# Fitting an antibody to the helices of a histidine kinase

The starting design was an antibody Fv modelled against a largely helical surface of a histidine kinase from Bacteroidota. The target sequence may represent just one domain of that protein.

Target: MDYKEYRKFAHDVKNHLTGASLQVQVLSMLLGEEQKDRIAQVADEIQKAGDKIADFQQKVKAAQQSSEDSKK

Starting design: VH: EVQLVESGGGLVKPGGSLRLSCAASGFTFGIYAMHWVRQAPGKGLEWVSSINGKNGRTYYADSVKGRFTISRDNSGNSLFLQMNSLRVEDTAVYYCARISFEYRGGLYYGASLNWGQGTLVTVSS VL: QSVLTQTPSASGTPGQRVTISCSGSRSYIQYNILYWFQQFPGAAPQLLIYRGDVRASGVPARFSGSKSDTSASLAISGLRSEDEAHYYCAAYRILRGELVFGGGTKVTVL

The two are predicted to dock like this:
Amino acid sequence: MDYKEYRKFAHDVKNHLTGASLQVQVLSMLLGEEQKDRIAQVADEIQKAGDKIADFQQKVKAAQQSSEDSKK
Amino acid sequence: EVQLVESGGGLVKPGGSLRLSCAASGFTFGIYAMHWVRQAPGKGLEWVSSINGKNGRTYYADSVKGRFTISRDNSGNSLFLQMNSLRVEDTAVYYCARISFEYRGGLYYGASLNWGQGTLVTVSS
Amino acid sequence: QSVLTQTPSASGTPGQRVTISCSGSRSYIQYNILYWFQQFPGAAPQLLIYRGDVRASGVPARFSGSKSDTSASLAISGLRSEDEAHYYCAAYRILRGELVFGGGTKVTVL
């Protein structure tokens, strides 16, 4: 997998996670108090997954930049 | 057409109380989250409080928690803000706002937002 | 201290493009509904953009928005004198029930 393919993959995954987070958050407006903690936990896990992808993408970008800089 | 009309603003001394109302029309009131947002003279916009539609859950900014109470009357299409223990720094134009969601294919997408025109609250000796 | 950071001002001459930025953490920008509002002196705010890039009804095409993990931008192309106003970004955090505003940007048309 080259860097361009990886970049598209990470973007697509983050978009799906963001969409899922929105749906879970909207459900919190429909459900009662007893579901509050479960909904918050699900949203938190979705956002942690998105953050892991974003953080790893930043590391890959930095490594790509260093490789490009060393070729100059 | 969505309409939100605030009322109940006025002049009050520090420590006093005031009750704001927001009359809503043009939409099914009881299913949408409603918000109070304020703007002190010459300052930016500041969120104050929110209330969910279906589950009625309420939320408050730290600066007003314990002093302000948001409520709604869904049969009367009205949103309220009871303001107690008012301070000079509560002086602002108070807006009500509605957030709506687009519904497509069994899922919710985006959320538009409508503003009222505001009501002025002045807290001064 | 706003969790959404805007520069306080921007300016341009008629016909130019002005870009306004709004930055914050992913918990405010990426995972929430992002708004832009326009406010003229003495008037209520008006919705320009929601969901980061969707123009509200009646908003001219010269207004456009974009959004990334930690930033959002509002661009005004073909700047006009009637665009002189304050512009606010905001994020709606549904689980916290809060509608968080940036500090605002005054756009001046020279």

Every structure and binding outcome here came from computation rather than experiment. HC and LC mark the antibody's heavy and light chains, each numbered sequentially rather than by an antibody scheme.

The heavy chain gathered around the end of a target helix. HC Phe101, Tyr108 and Lys54 covered a hydrophobic patch formed by target Val26, Met29 and Leu30. Nearby, HC Asn55 hydrogen-bonded to the target backbone, and HC Arg57 formed a salt bridge with target Glu33.

On the light chain, LC Ile94 and Leu95 rested against target Gln25. LC Arg26 and Tyr31 reached an acidic region around target Asp51, while LC Asp69, in the framework, paired with target Lys14.

Each candidate was built on the best design so far, the incumbent, and compared with it.

## 1. HC A33F, HC F101N and LC I94L

Under these replacements, the predicted affinity moved downward. In the incumbent, HC Ala33 grazed target Met29, while HC Phe101 and LC Ile94 pressed against it. The candidate could not be placed reliably, so its contacts were unknown. Polar asparagine may have been a poor cover for the hydrophobic patch, though the other replacements could also have mattered.

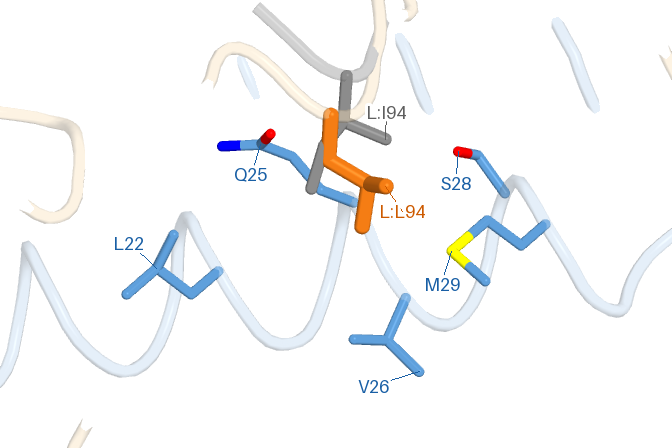
LC I94L beside target Gln25 and Met29, with the old side chain in gray, the new one in orange and target residues in blue. The close-ups each come from a single predicted structure, whose polar contacts are dashed; the discussion ignores those that don't recur across predictions.

## 2. HC K54Y, HC R57N and LC Y92F

This combination was predicted to weaken binding to the target. In CDR-H2, HC Lys54 had leaned on target Leu30 and HC Arg57 had paired with target Glu33, while LC Tyr92 only brushed target Met29. No dependable arrangement emerged for the candidate. Short, neutral asparagine cannot form a salt bridge, which is one plausible cost.

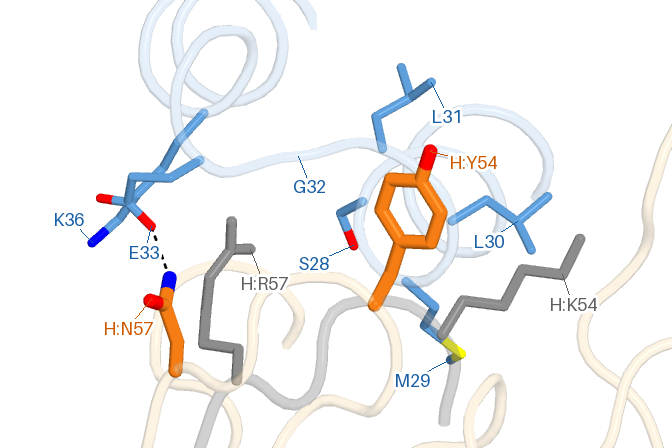
HC R57N and K54Y near target Leu30, Glu33 and Lys36.

## 3. HC Y103E

Carrying HC Y103E, the modelled complex appeared more stable than the incumbent. Neither tyrosine nor glutamate at this CDR-H3 position made lasting contact with the target. Elsewhere, HC Asn55 gained a hydrogen bond to the backbone of target Met29. The effect may have been indirect, but the contacts did not show how it arose. HC Y103E was carried forward.

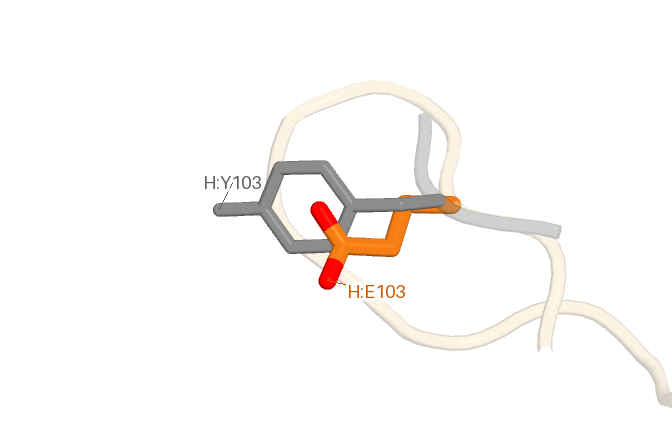
HC Y103E, with no target residue near enough to draw.

## 4. HC A33M, HC F101Y and LC R26K

The predicted outcome of these replacements for engagement of the target was a large loss. HC Ala33 had sat at the edge of target Met29, HC Phe101 had covered target Val26 and Met29, and LC Arg26 had bridged to target Asp51 and Asp55.

The candidate's position was too uncertain to read contacts from. Even conservative changes can matter: tyrosine adds a hydroxyl that is costly to bury, and lysine keeps arginine's charge without its broad hydrogen-bonding group.

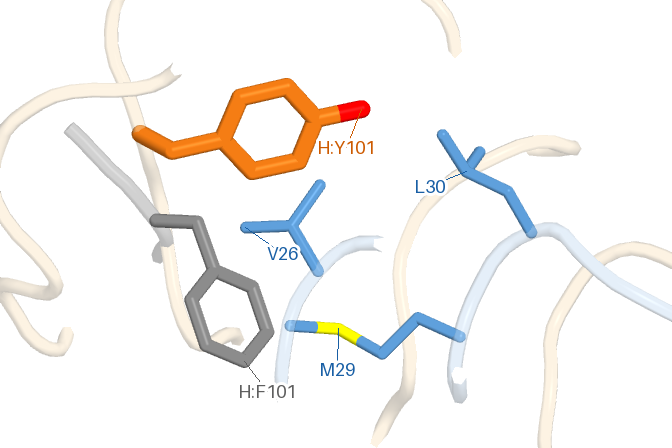
HC F101Y beside target Val26, Met29 and Leu30.

## 5. HC R57E, HC L107N and LC L95N

Computed for this trio: much weaker binding to the target. HC Leu107 and LC Leu95 had lain against target Gln23 and Gln25, respectively, and HC Arg57 had offset the charge of target Glu33. There was no trustworthy model of the new complex. Glutamate facing glutamate would be expected to repel, and the asparagines offered less nonpolar surface for packing.

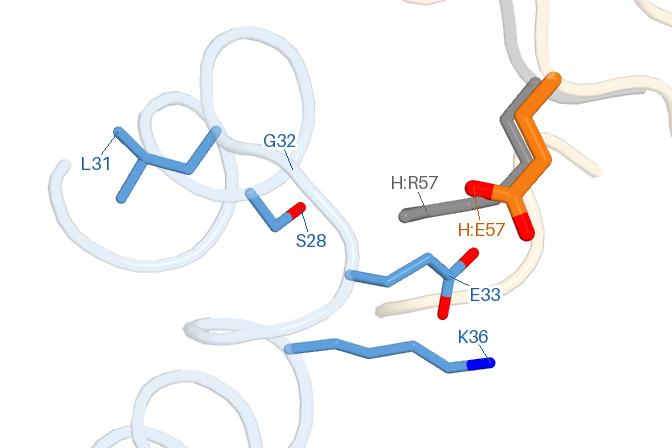
HC R57E near target Glu33 and Lys36, with the candidate laid onto the earlier design's pose.

## 6. HC R57S, HC Y109I and HC G110Y

This variant was expected to bind the target far less avidly than the incumbent. It gave up the arginine facing target Glu33 and altered HC Tyr109 and Gly110, CDR-H3 residues that had just reached target Leu22. Its placement was unresolved. Besides the missing charge, a bulky ring in place of glycine could have crowded or reshaped the loop.

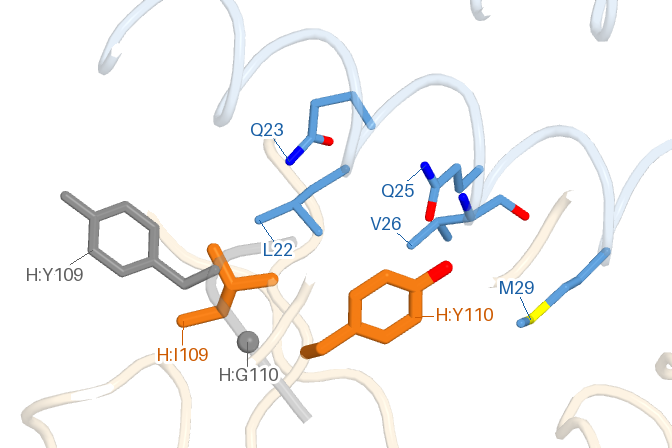
HC G110Y and Y109I near target Leu22, Gln23 and Val26.

## 7. HC F29R and LC R96K

Under this pair, the predicted affinity moved upward. Neither position, in CDR-H1 and CDR-L3 respectively, held on to the target before or after. However, nearby HC Ile31 now settled against target Val26, Met29 and Leu30, while HC Asn55 lost its hydrogen bond to the backbone of target Ser28.

Fuller coverage of the hydrophobic patch may have outweighed that loss, although neither replacement could be credited alone. Both joined the incumbent.

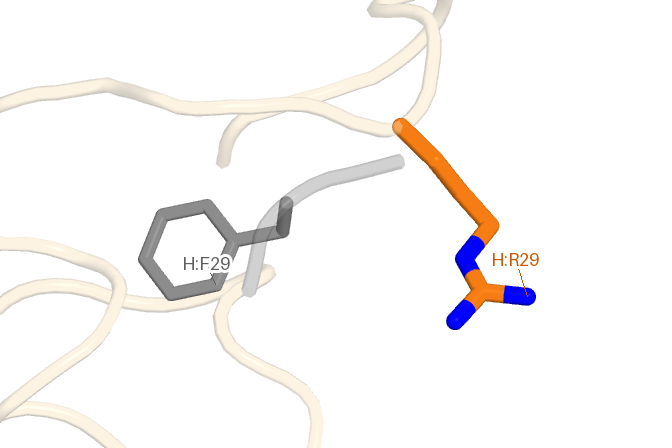
HC F29R, with the old binder laid onto the new pose and no target residue close enough to show.

## 8. HC F101L and LC R26F

Together, these replacements weakened predicted binding. HC Leu101 still covered target Val26 and Met29. In CDR-L1, LC Phe26 lay against target Lys14, Gly50 and Ala54, but the salt bridges to target Asp51 and Asp55 were gone. LC Gln30 also lost its hydrogen bond to target Thr18, and HC Ile31 slipped off target Val26. Aromatic packing was probably a poor exchange for charge pairing beside the aspartates.

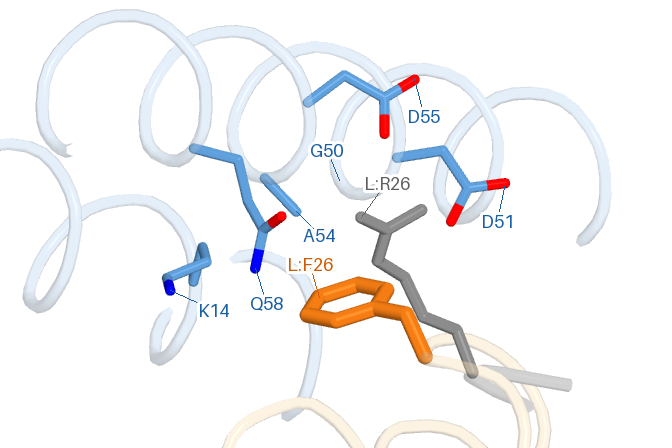
LC R26F among target Lys14, Asp51, Ala54 and Asp55.

## 9. LC Q30A

Carrying LC Q30A, the modelled complex appeared about as stable as the incumbent. The CDR-L1 glutamine had hydrogen-bonded to target Thr18, which alanine scarcely reached. The bond from HC Asn55 to the backbone of target Met29 also disappeared. These bonds apparently added little here, perhaps because water could satisfy the same groups. The incumbent kept its glutamine.

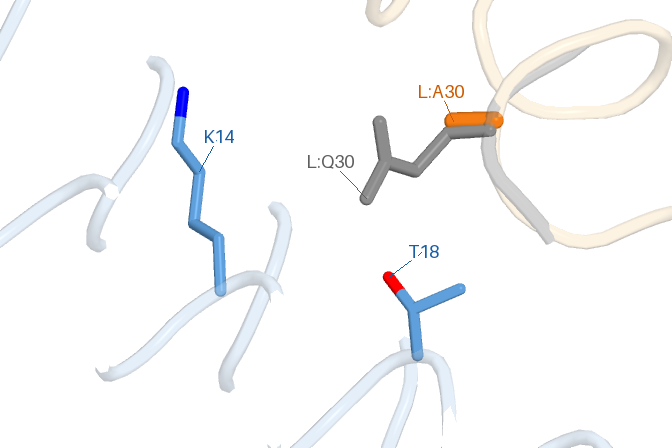
LC Q30A beside target Lys14 and Thr18.

## 10. HC N55I, HC F101I and LC R26Q

For target engagement, the computed outcome of this set was a loss. HC Ile101 preserved the packing against target Val26 and Met29. HC Ile55, however, lacked asparagine's hydrogen bonds to the backbone of target Met29 and Leu31, and LC Gln26 only skimmed target Asp51 and Ala54, without salt bridges. The missing polar interactions seemed the likelier cause.

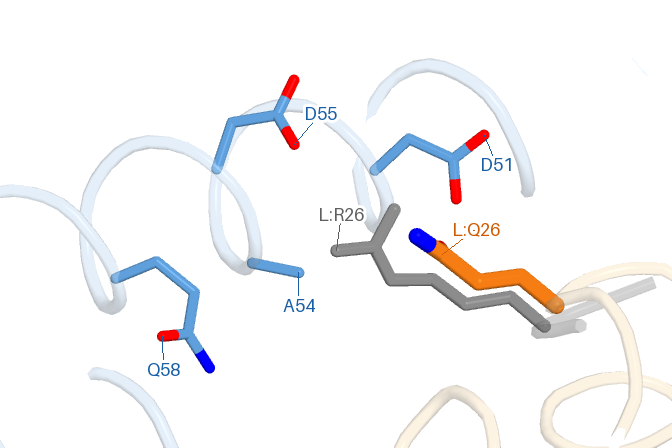
LC R26Q near target Asp51, Ala54 and Asp55.

## 11. HC G53S, HC F101I and HC L113I

Computed for these replacements: tighter binding to the target. HC Ile101 covered target Val26 and Met29 as phenylalanine had, and HC positions 53 and 113 made no persistent contact in either form. HC Asn55 engaged more fully, regaining its bond to the backbone of target Ser28 and adding packing and a backbone-to-backbone hydrogen bond with target Met29. Meanwhile, HC Asn52 lost a bond to the backbone of that methionine, and HC Tyr108 left target Leu30.

CDR-H2 may have seated better against the helix end, but no replacement was tested alone. All three were carried forward.

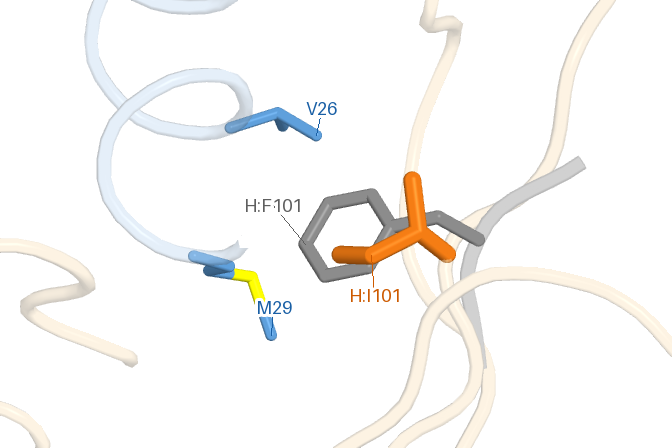
HC F101I against target Val26 and Met29.

## 12. HC I31Y, HC I101V and LC L95R

This variant was predicted to bind far less avidly than the incumbent. HC Val101 kept its packing partners, and LC Arg95 extended from target Gln25 to Ala40 and Ala43. But HC Tyr31 retained only target Leu30, giving up Val26 and Met29. HC Asn55 lost its bonds to target Ser28 and Met29, and HC Arg57 came close to the like charge of target Lys36. The longer reach of the light chain apparently could not offset a disturbed fit at the helix end.

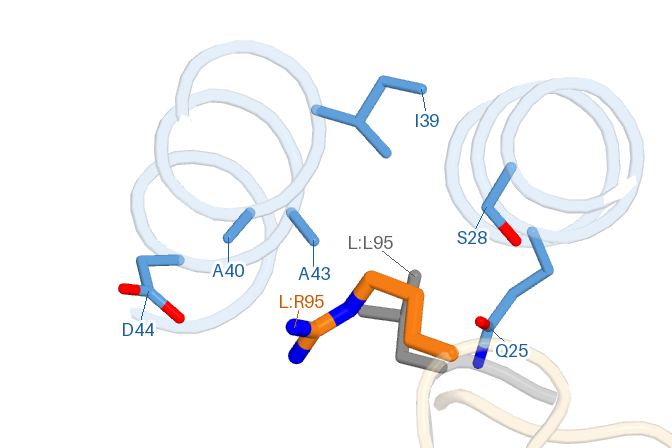
LC L95R near target Gln25, Ala40 and Ala43.

## 13. HC K54M and LC Y31L

Under these replacements, the modelled affinity fell. HC Met54 rested on target Leu30 just as lysine had. LC Leu31 kept its backbone hydrogen bond to target Gln25 and picked up target Ser21, but lost tyrosine's bonds to target Gln47 and Asp51. HC Asn55 also loosened its hold on target Ser28 and Met29. The tyrosine hydroxyl probably supplied something that a hydrocarbon side chain could not.

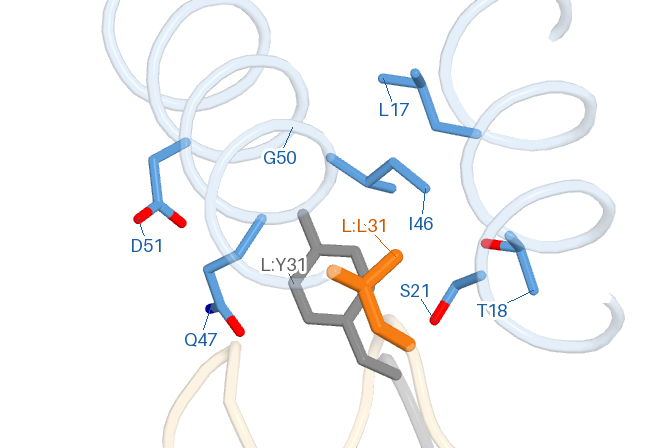
LC Y31L among target Ser21, Gln47 and Asp51.

## 14. HC N52Q, HC N55D and HC I101F

These replacements were computed to weaken binding. HC Gln52 stayed against target Met29, and the restored HC Phe101 covered target Val26 and Met29. HC Asp55, in contrast, lost asparagine's hydrogen bonds and merely brushed target Leu31. Helix ends expose backbone carbonyls that need hydrogen-bond donors, so exchanging an amide for a carboxylate was a likely source of the decline.

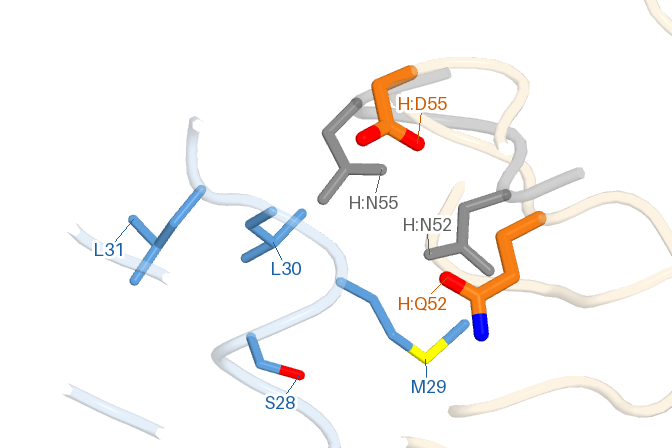
HC N55D and N52Q beside target Ser28, Met29, Leu30 and Leu31.

## 15. HC I31W, LC Y31T and LC L95A

Carrying these replacements, the predicted complex appeared far less stable than the incumbent. HC Ile31 had covered the hydrophobic patch, LC Tyr31 had bonded to target Gln47 and Asp51, and LC Leu95 had leaned on target Gln25. No reliable geometry was available for the candidate. Tryptophan may have been too bulky, and threonine and alanine too short to reach the old partners.

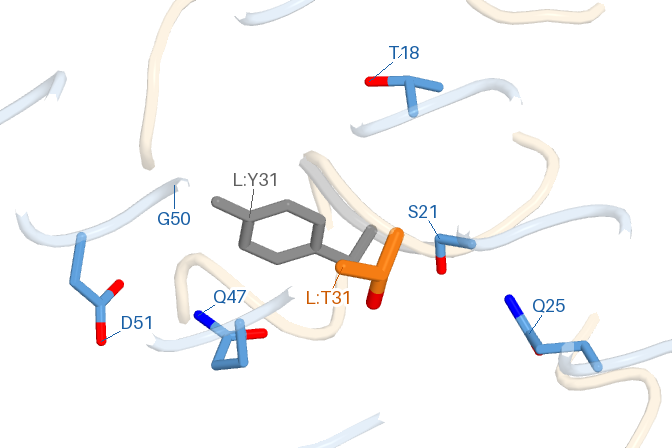
LC Y31T near target Gln25, Gln47 and Asp51.

## The final design

Candidate 11 was the best overall, combining HC F29R, G53S, F101I, Y103E and L113I with LC R96K. Its predicted binding was far better than that of the starting design, and its interface was modelled with moderate confidence.

Final design: VH: EVQLVESGGGLVKPGGSLRLSCAASGFTRGIYAMHWVRQAPGKGLEWVSSINSKNGRTYYADSVKGRFTISRDNSGNSLFLQMNSLRVEDTAVYYCARISIEERGGLYYGASINWGQGTLVTVSS VL: QSVLTQTPSASGTPGQRVTISCSGSRSYIQYNILYWFQQFPGAAPQLLIYRGDVRASGVPARFSGSKSDTSASLAISGLRSEDEAHYYCAAYRILKGELVFGGGTKVTVL

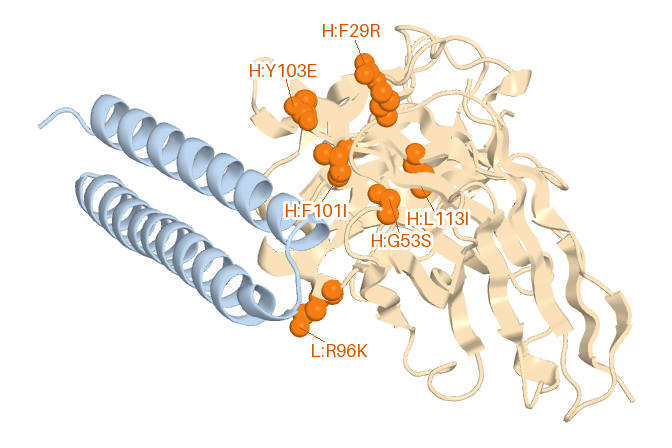
The whole final complex, with the target in pale blue, the binder in pale orange and side chains that differ from the start as orange spheres.

## What this target wants from a binder

The predictions favored nonpolar cover over target Val26, Met29 and Leu30, supplied largely by isoleucines at HC 31 and 101. Several hydrophobic residues kept the packing at HC 101, so isoleucine was not shown to be uniquely suitable. The gains all included replacements away from direct contact, suggesting that residues supporting the loops deserve attention too.

Around that patch, the favored designs kept a hydrogen-bond donor at the helix end (HC Asn55), arginines facing target Glu33 (HC Arg57) and target Asp51 and Asp55 (LC Arg26), and a hydroxyl-bearing ring at target Gln47 and Asp51 (LC Tyr31). LC Gln30 appeared dispensable.

The cautions are inferences, because every losing candidate carried several replacements. Still, the predictions argued against replacing either arginine, removing the donor at HC 55, putting large aromatics at HC 31, or giving up LC Tyr31 or Leu95.